A binder for this site on alkylmercury lyase, from a Chloroflexota bacterium, has to solve two chemical problems at once. It must satisfy the backbone hydrogen-bonding groups along exposed strand edges, and it must cover an adjoining aromatic and aliphatic surface bordered by histidines and charged side chains. Nothing here is measured in a laboratory: the structures and the effect of every change are computed predictions.

Target sequence: MNDERAMERVWDARHFVYAFWVEHTHPPTVQDTANGLGIELESVRALYEELGKRHALLLMPGTHSIRMAWPFSGVPTGYRVRVGTQNYYANCAWDSFGIPAALHADAQIDAFCSNTQEPLHFTVRQGKISGDSAVIYFRIPFANWYDDLVFT

Starting binder sequence: DDEVYRVVDMSILYSDDDGFSSDEVVIALTLVNENDDDDEEELGYLYFSFDENRWYLRFADDPDTEYVVS

Here is the predicted structure of the unmutated complex.
């Protein structure tokens, strides 16, 4: 059916975007993806838009430039992840841990404490996350303390 | 009066697959409730949802409750 084949092309594009990002440490442009998949630029633009609708990536408003595809940031941030010789940007501390998790790799992570703005450093080694004496906290608002479910 | 939990340990739970998938990235957390006066450790799981584009925290002993992580 056309829908199943259309979805296969969407997920093939997503796979290419991630493979390209892993290898080159930045998102592919529309031209990069068109070259890689052997398809027309307009087809790639449509695939990027569909991926955006499905929350598989985020485009810069009014463009087809990729701003983010979890766990990567397409723009520099204060969350830098080094895997071997490759340097990636993440969108937050949790995404920073997501990069080595998804790659099944060791990593060095430079982040910062949002409260104090002090630099933080974490190491991922064989799945164990360790770092400076910095302490990470989860705050659960009192309203949610009544067993209110957090629904998405 | 918010509940505050301190993260005392973090470990990645690996999937068998080498691809990028939110279903396969889970961080196991050991947590201590800062509002309590004991050091009892609780196990939690942090995972990312592509559909919702956000991280969630779930406690091992309360699997029906999810907390949105900013």
């Amino acid at each position: 059916m056309n829908d199943e084949r259309a979805m296969e092309r969407v997920w093939d594009a997503r796979h290419f975007v991630y493979a390209f990002w892993v290898e080159h440490t930045h998102p592919p442009t529309v031209q990069d993806t068109a070259n890689g998949l052997g398809i027309e630029l307009e087809s790639v633009r449509a695939l990027y838009e569909e991926l955006g609708k499905r929350h598989a990536l985020l485009l810069m408003p009014g463009t087809h430039s990729i701003r983010m595809a979890w766990p990567f940031s397409g723009v520099p941030t204060g969350y830098r992840v080094r895997v071997g010789t490759q340097n990636y940007y993440a969108n937050c501390a949790w995404d920073s841990f997501g990069i080595p998790a998804a790659l099944h790799a060791d990593a060095q992570i430079d982040a910062f404490c949002s409260n104090t703005q002090e630099p933080l450093h974490f190491t991922v080694r064989q799945g164990k996350i360790s770092g400076d004496s910095a302490v990470i906290y989860f705050r659960i608002p009192f309203a949610n303390w009544y067993d209110d479910l957090v629904f998405t | 009066d918010d509940e505050v939990y301190r993260v005392v340990d973090m470990s990645i739970l690996y999937s068998d697959d080498d691809g990028f998938s939110s279903d396969e990235v889970v961080i196991a957390l050991t947590l201590v409730n800062e509002n309590d006066d004991d050091d009892e450790e609780e196990l939690g799981y942090l995972y990312f949802s592509f559909d919702e584009n956000r991280w969630y925290l779930r406690f091992a002993d309360d699997p029906d409750t999810e907390y949105v992580v900013s």

In the starting model, the binder's first strand pairs with the target backbone at Ile140, Phe138, Ile136, Ile129 and Gly127. The following loop reaches the target's helices, while the other strands present hydrophobic side chains to target Trp70, Trp94, Phe97 and Phe138. Each candidate is made from the running best, initially this design, and compared with it.

With glutamine in place of Glu3, the binder is predicted to match the running best. This first-strand residue loses its packing against target Trp145 but keeps its backbone hydrogen bond to target Ile140, suggesting that its charge matters little. The starting design stays.

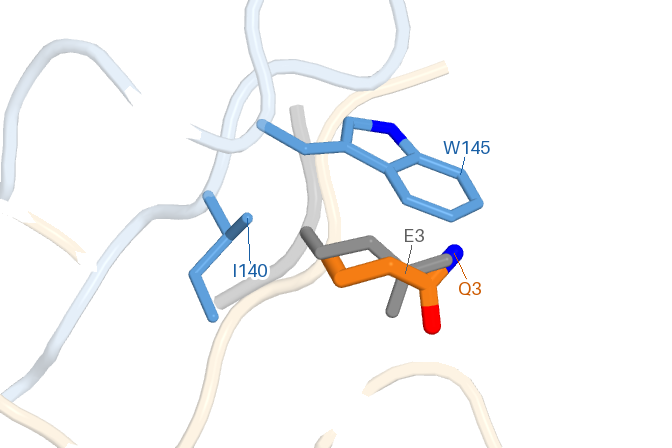
Glutamine in place of binder Glu3 near target Ile140 and Trp145, with the old side chain gray, the new one orange and target residues blue. Dashes in these pictures mark polar contacts in a single prediction; the text counts only contacts that most of the models share.

With the running best as the baseline, methionine in place of Phe20 and tryptophan in place of Tyr67 keep predicted affinity level. The Phe20 ring lies against target Tyr18, Pro71, Phe72, Ala102 and Leu103, whereas methionine finds no stable partner. Trp67, also in a loop, still covers target Ile140. The contacts do not explain why so much lost packing is tolerated, and neither substitution is kept.

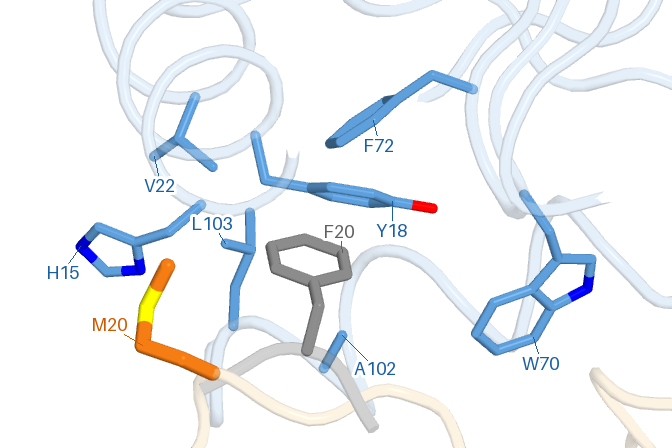
Methionine in place of binder Phe20, near target Tyr18, Trp70, Phe72, Ala102 and Leu103.

Relative to the running best, a candidate with asparagine in place of Tyr14 and glutamine in place of Asp64 is expected to bind about the same. Asn14 gives up the tyrosine's packing on target His104 and Gly127 and its hydrogen bond to the Gly127 backbone, so these loop contacts appear dispensable. Position 64 has no lasting contact either way. The pair is set aside.

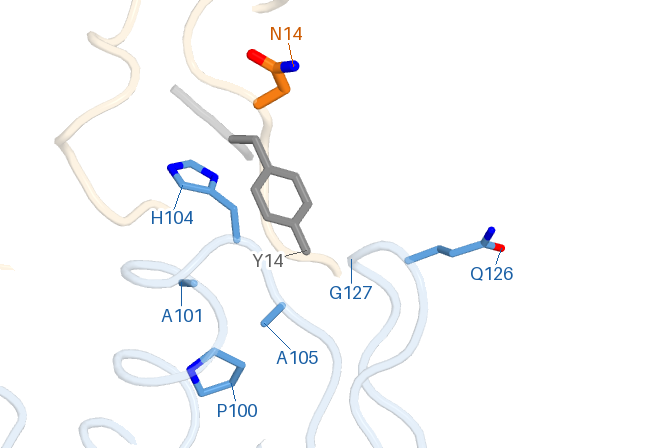
Asparagine in place of binder Tyr14, near target Ala101, His104 and Gly127.

For the variant with leucine in place of Asp1 and asparagine in place of Asp17, modelled engagement with the target likely remains steady. The terminal Asp1 only grazes target Phe142, and leucine makes no regular contact. Loop residue 17 loses a backbone hydrogen bond to target His104, while binder Ser22 and Ile27 gain packing that may compensate. The running best is unchanged.

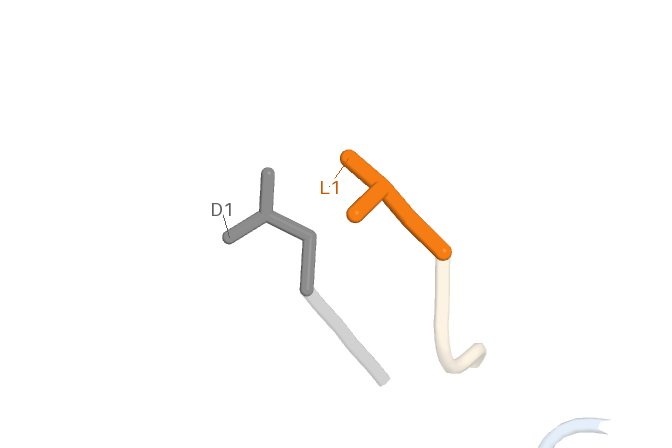
Leucine in place of binder Asp1, with the old binder overlaid on the new pose and no target residue close enough to draw.

Tyrosine in place of Asp9 leaves predicted binding essentially unchanged. On the first strand, a salt bridge to target Lys128 gives way to packing against the same lysine. Lysine offers both a charge and a hydrocarbon stem, which may be why either partner serves. Asp9 stays.

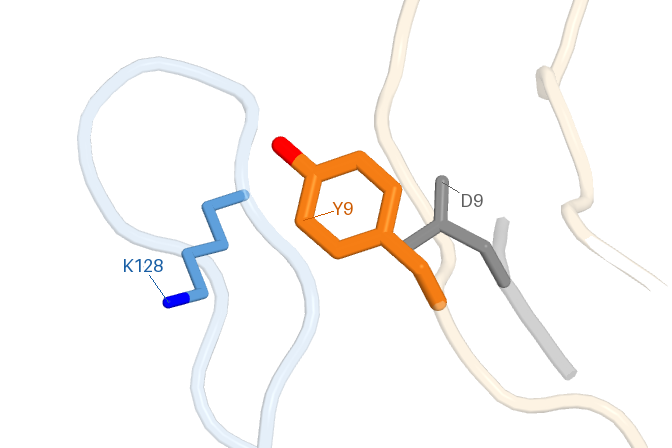
Tyrosine in place of binder Asp9, beside target Lys128.

With leucine in place of Met10, the binder is computed to perform on a par with the running best. Methionine extends from the first strand to target Trp94, Phe97, Ile129 and Ile136. The shorter leucine reaches only Trp94 and Ile129 but preserves the backbone pairing and the nonpolar character, which apparently suffices. Met10 stays.

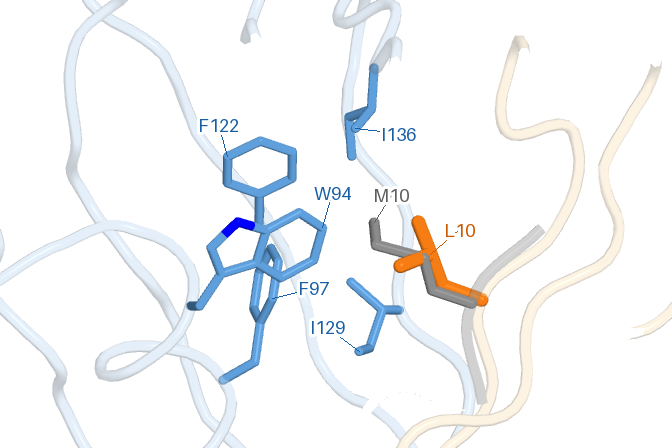
Leucine in place of binder Met10, among target Trp94, Phe97, Phe122, Ile129 and Ile136.

Against the same baseline, aspartate in place of Ser21 raises predicted affinity. The serine has no consistent partner, whereas the carboxylate hydrogen-bonds to His15 on a target helix. Nearby, binder Ser15 and Asp18 engage target His104 and binder Gly19 pairs with the backbone of target Ala102, although binder Val25 loses some packing. The new anchor plausibly settles the whole loop. This candidate becomes the running best.

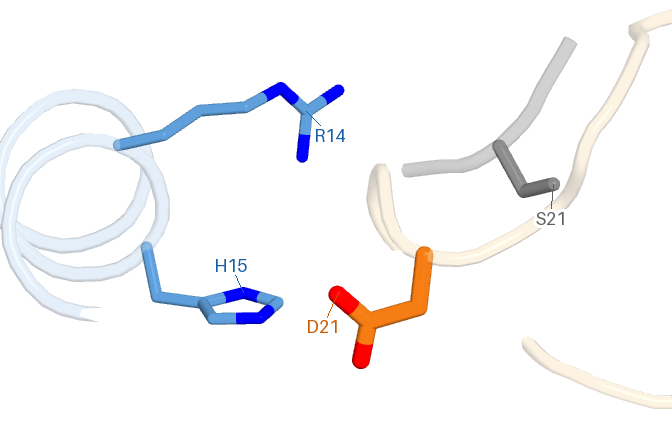
Aspartate in place of binder Ser21 near target Arg14 and His15, with the old binder overlaid on the new pose.

Relative to this running best, serine in place of Trp55 with phenylalanine in place of Leu57 is predicted to bind worse. On the fourth strand, Trp55 packs against target Trp70 and Trp94 and hydrogen-bonds to target Asp95; serine merely brushes Trp70. Phe57 keeps target Phe138 and adds Trp145. Loss of the indole is the likelier cause, though the pair does not isolate it. Both are dropped.

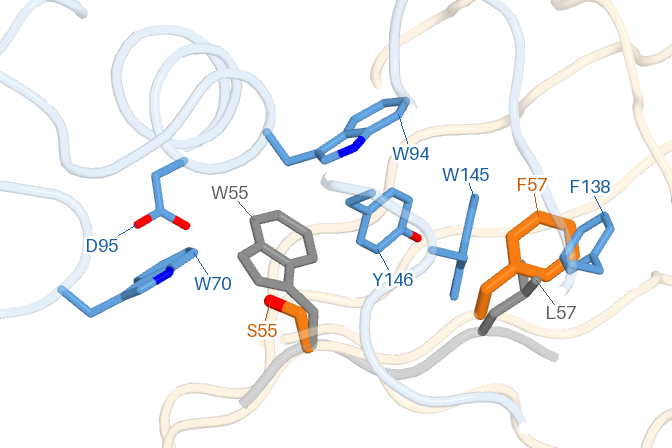
Serine and phenylalanine in place of binder Trp55 and Leu57, near target Trp70, Trp94, Asp95, Phe138 and Trp145.

For the variant with valine in place of Ile12 and isoleucine in place of Tyr67, computed engagement likely fades. Val12, on the first strand, still meets target Ala101, Gly127 and Ile129, and Ile67 still meets target Ile140 and Trp145. Both side chains are smaller and may fill their sites less well, but their unchanged partners leave the cause uncertain. The pair is discarded.

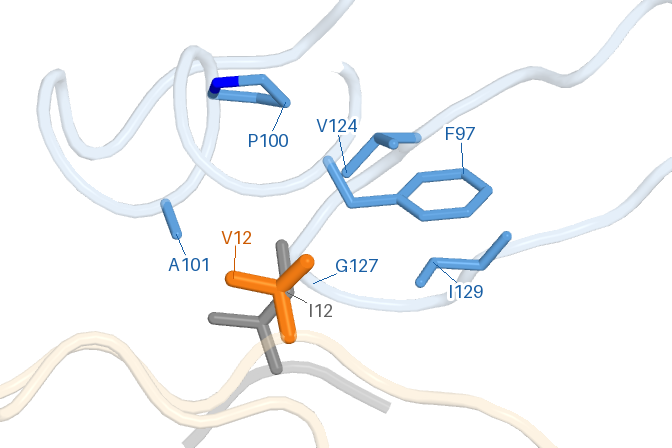
Valine in place of binder Ile12, near target Phe97, Ala101, Gly127 and Ile129.

Arginine in place of Met10 weakens predicted binding. It retains target Phe97 and Ile129, adds Phe122 and hydrogen-bonds to the target's Asp132 backbone, but abandons Trp94 and Ile136. Since leucine is tolerated here, the penalty probably reflects a charge in a hydrophobic pocket, or the loss of Trp94. Methionine is retained.

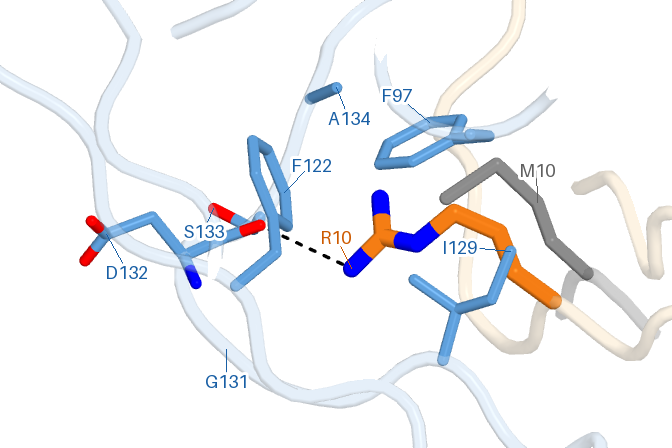
Arginine in place of binder Met10, near target Phe97, Phe122, Ile129 and Asp132.

With valine in place of Glu3 and methionine in place of Tyr67, the binder is predicted to underperform the running best. Val3 preserves the backbone bond to target Ile140, and Met67 packs on target Ile140 and Trp145 as tyrosine does. These contacts offer no explanation, but the isoleucine and tryptophan candidates fit a tentative preference for an aromatic ring at position 67. Neither substitution is kept.

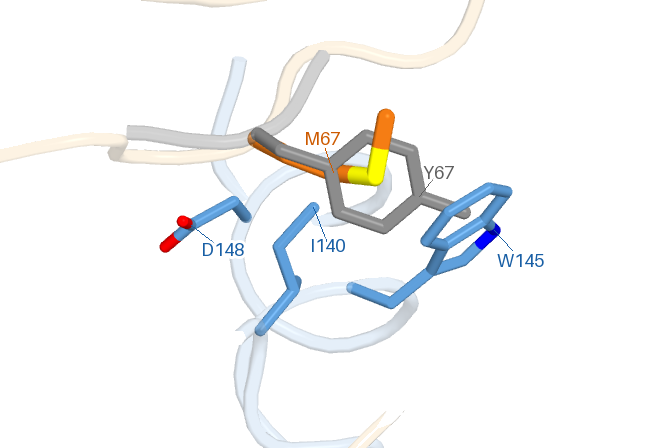
Methionine in place of binder Tyr67, near target Ile140, Trp145 and Asp148.

With the running best as the baseline, methionine in place of Trp55 lowers predicted affinity. It still touches target Trp70 and Trp94 but lacks the hydrogen bond to target Asp95. This single substitution indicates that hydrophobicity alone is insufficient; the indole's flat face, its NH donor or both seem to count. Trp55 stays.

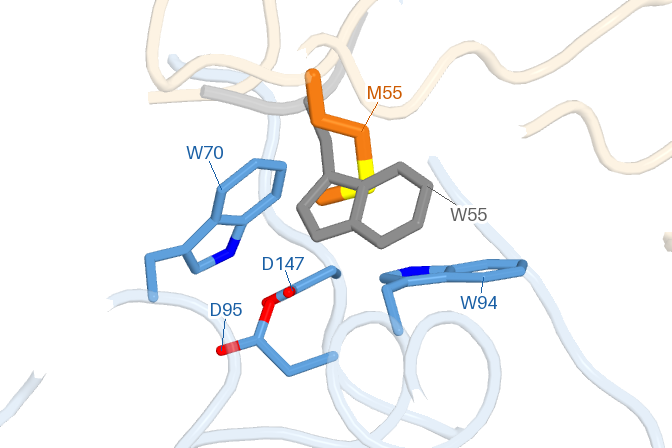
Methionine in place of binder Trp55, near target Trp70, Trp94 and Asp95.

Relative to the running best, leucine in place of Asp21 probably binds worse in the model. Leucine rests against target His15 but cannot hydrogen-bond to it, and binder Phe20 loses a backbone bond to target Arg14. Together with the serine result, this suggests a need for a polar group that reaches the histidine. Asp21 stays.

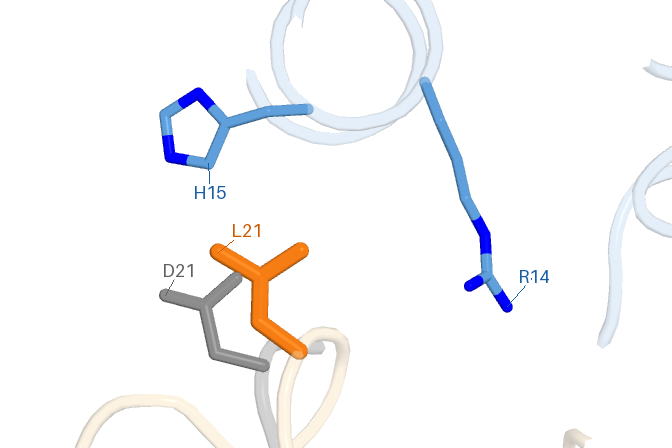
Leucine in place of binder Asp21, near target Arg14 and His15.

For the variant with tyrosine in place of Val7, predicted engagement falls sharply. Valine packs between target Ile136 and Phe138 and pairs with the Ile136 backbone, whereas tyrosine contacts only target Val135. The whole binder shifts, also breaking the backbone bond from its Glu3 to target Ile140. The ring is presumably too bulky for the paired strands to stay aligned, and it is not kept.

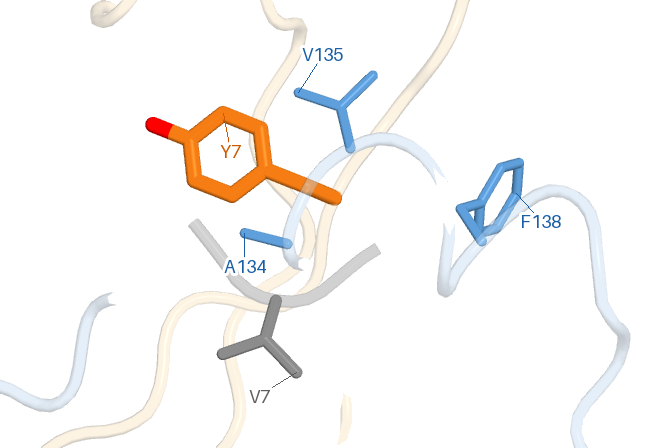
Tyrosine in place of binder Val7 near target Ala134, Val135 and Phe138, with the old binder overlaid on the new pose.

Threonine in place of Ser11 together with proline in place of Glu24 strengthens predicted binding. Residue 11 only skims target Gly127 and Lys128 in either form, and residue 24 has no persistent contact, but neighboring binder Val25 gains packing on target Gly98 and Ala101. Threonine favors strands and proline restricts loops, so the benefit may be conformational, though neither can be credited alone. Both join Asp21 in the running best.

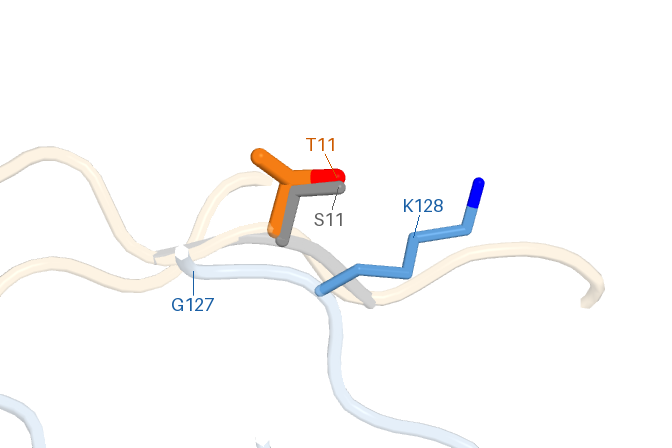
Threonine in place of binder Ser11, beside target Gly127 and Lys128.

With glutamate in place of Ile12 and tyrosine in place of Glu34, the binder is predicted to fall far short of the running best. Glu12 loses the packing on target Ala101 and Ile129 and the backbone bond to target Gly127, while loop residue 34 loses target Tyr137. A carboxylate on this nonpolar patch is the more plausible cause, although it is not tested alone. Both are dropped.

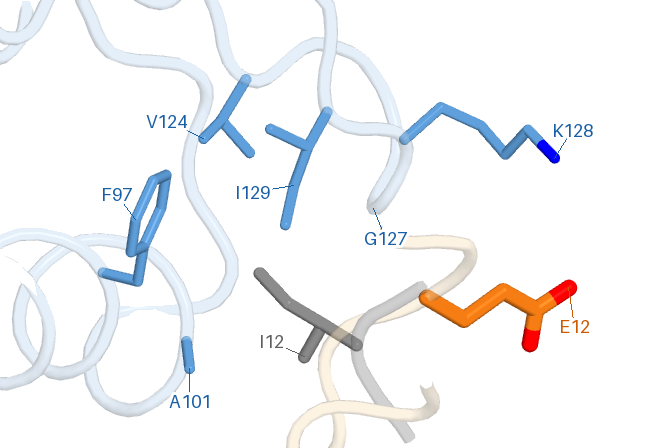
Glutamate in place of binder Ile12, near target Phe97, Ala101, Gly127 and Ile129.

Against the same baseline, phenylalanine in place of Tyr14 holds predicted affinity level. The ring still lies on target Ala101, His104 and Gly127, losing only the hydrogen bond to the Gly127 backbone. As the asparagine candidate also implies, that bond seems to add little. Tyr14 stays.

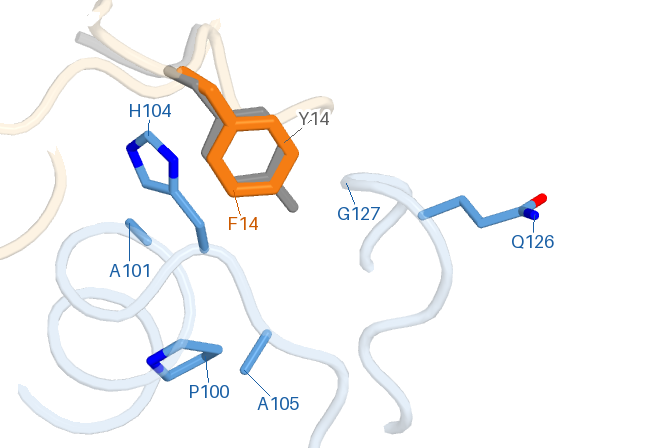
Phenylalanine in place of binder Tyr14, near target Ala101, His104 and Gly127.

Relative to the running best, threonine in place of Asp17 with glutamate in place of Asp21 is expected to bind about equally. Thr17 turns a glancing contact with target His104 into a backbone hydrogen bond. Glu21 keeps the bond to target His15 and adds a salt bridge to target Arg14, suggesting that either carboxylate can anchor the loop. The pair is not adopted.

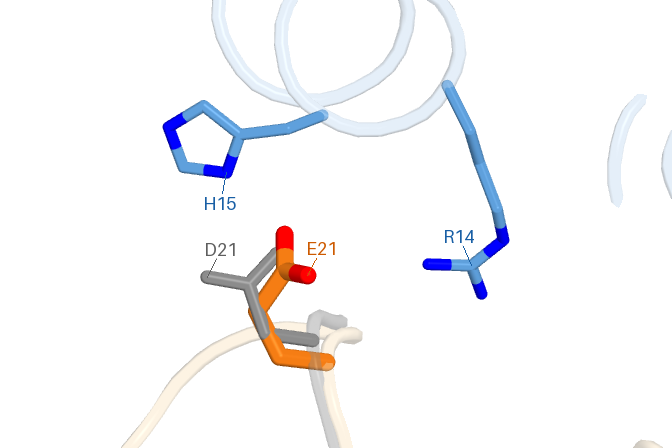
Glutamate in place of binder Asp21, near target Arg14 and His15.

For the variant with lysine in place of Arg6 and glutamate in place of Asp16, modelled engagement likely holds steady. Lys6 lies along target Val135 and Tyr137 as arginine does, and loop residue 16 remains only marginally in touch with target His104. Conserved charges and partners are consistent with this result, and the running best stands.

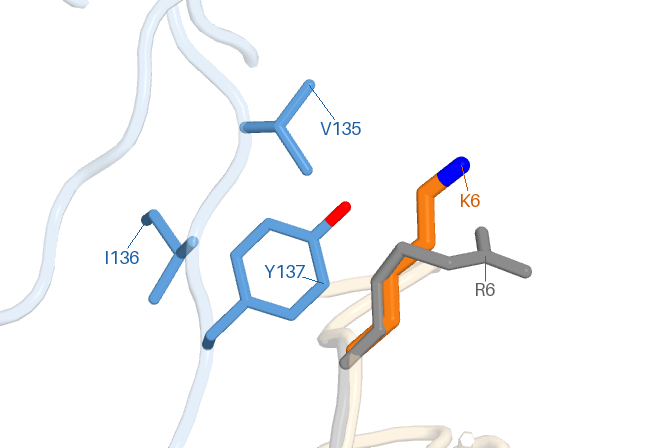
Lysine in place of binder Arg6, near target Val135, Ile136 and Tyr137.

The overall best design carries threonine in place of Ser11, aspartate in place of Ser21 and proline in place of Glu24. It is predicted to bind far better than the start, with a confidently modelled interface.

Final binder sequence: DDEVYRVVDMTILYSDDDGFDSDPVVIALTLVNENDDDDEEELGYLYFSFDENRWYLRFADDPDTEYVVS

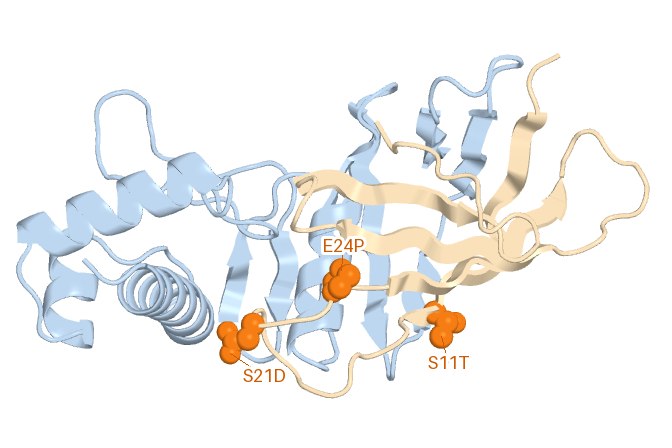
The final complex, with the target pale blue, the binder pale orange and side chains that differ from the start shown as orange spheres.

For this target, the predictions favor continuous backbone pairing from Ile140 to Gly127 of the target, backed by closely fitting nonpolar side chains. On the binder, that means a compact valine at position 7 against target Ile136 and Phe138, methionine or leucine at 10 against target Trp94 and Ile129, and probably isoleucine at 12 against target Ala101 and Ile129. They also favor tryptophan at binder position 55, facing target Trp70, Trp94 and Asp95, and a carboxylate at 21, facing target His15. Evidence from paired substitutions supports an aromatic residue at 67 and the combination of Thr11 and Pro24, while binder positions 9 and 14 appear permissive. The changes to avoid, by these predictions, are bulk at 7, charge at 10 and probably 12, a smaller side chain at 55 and a nonpolar one at 21.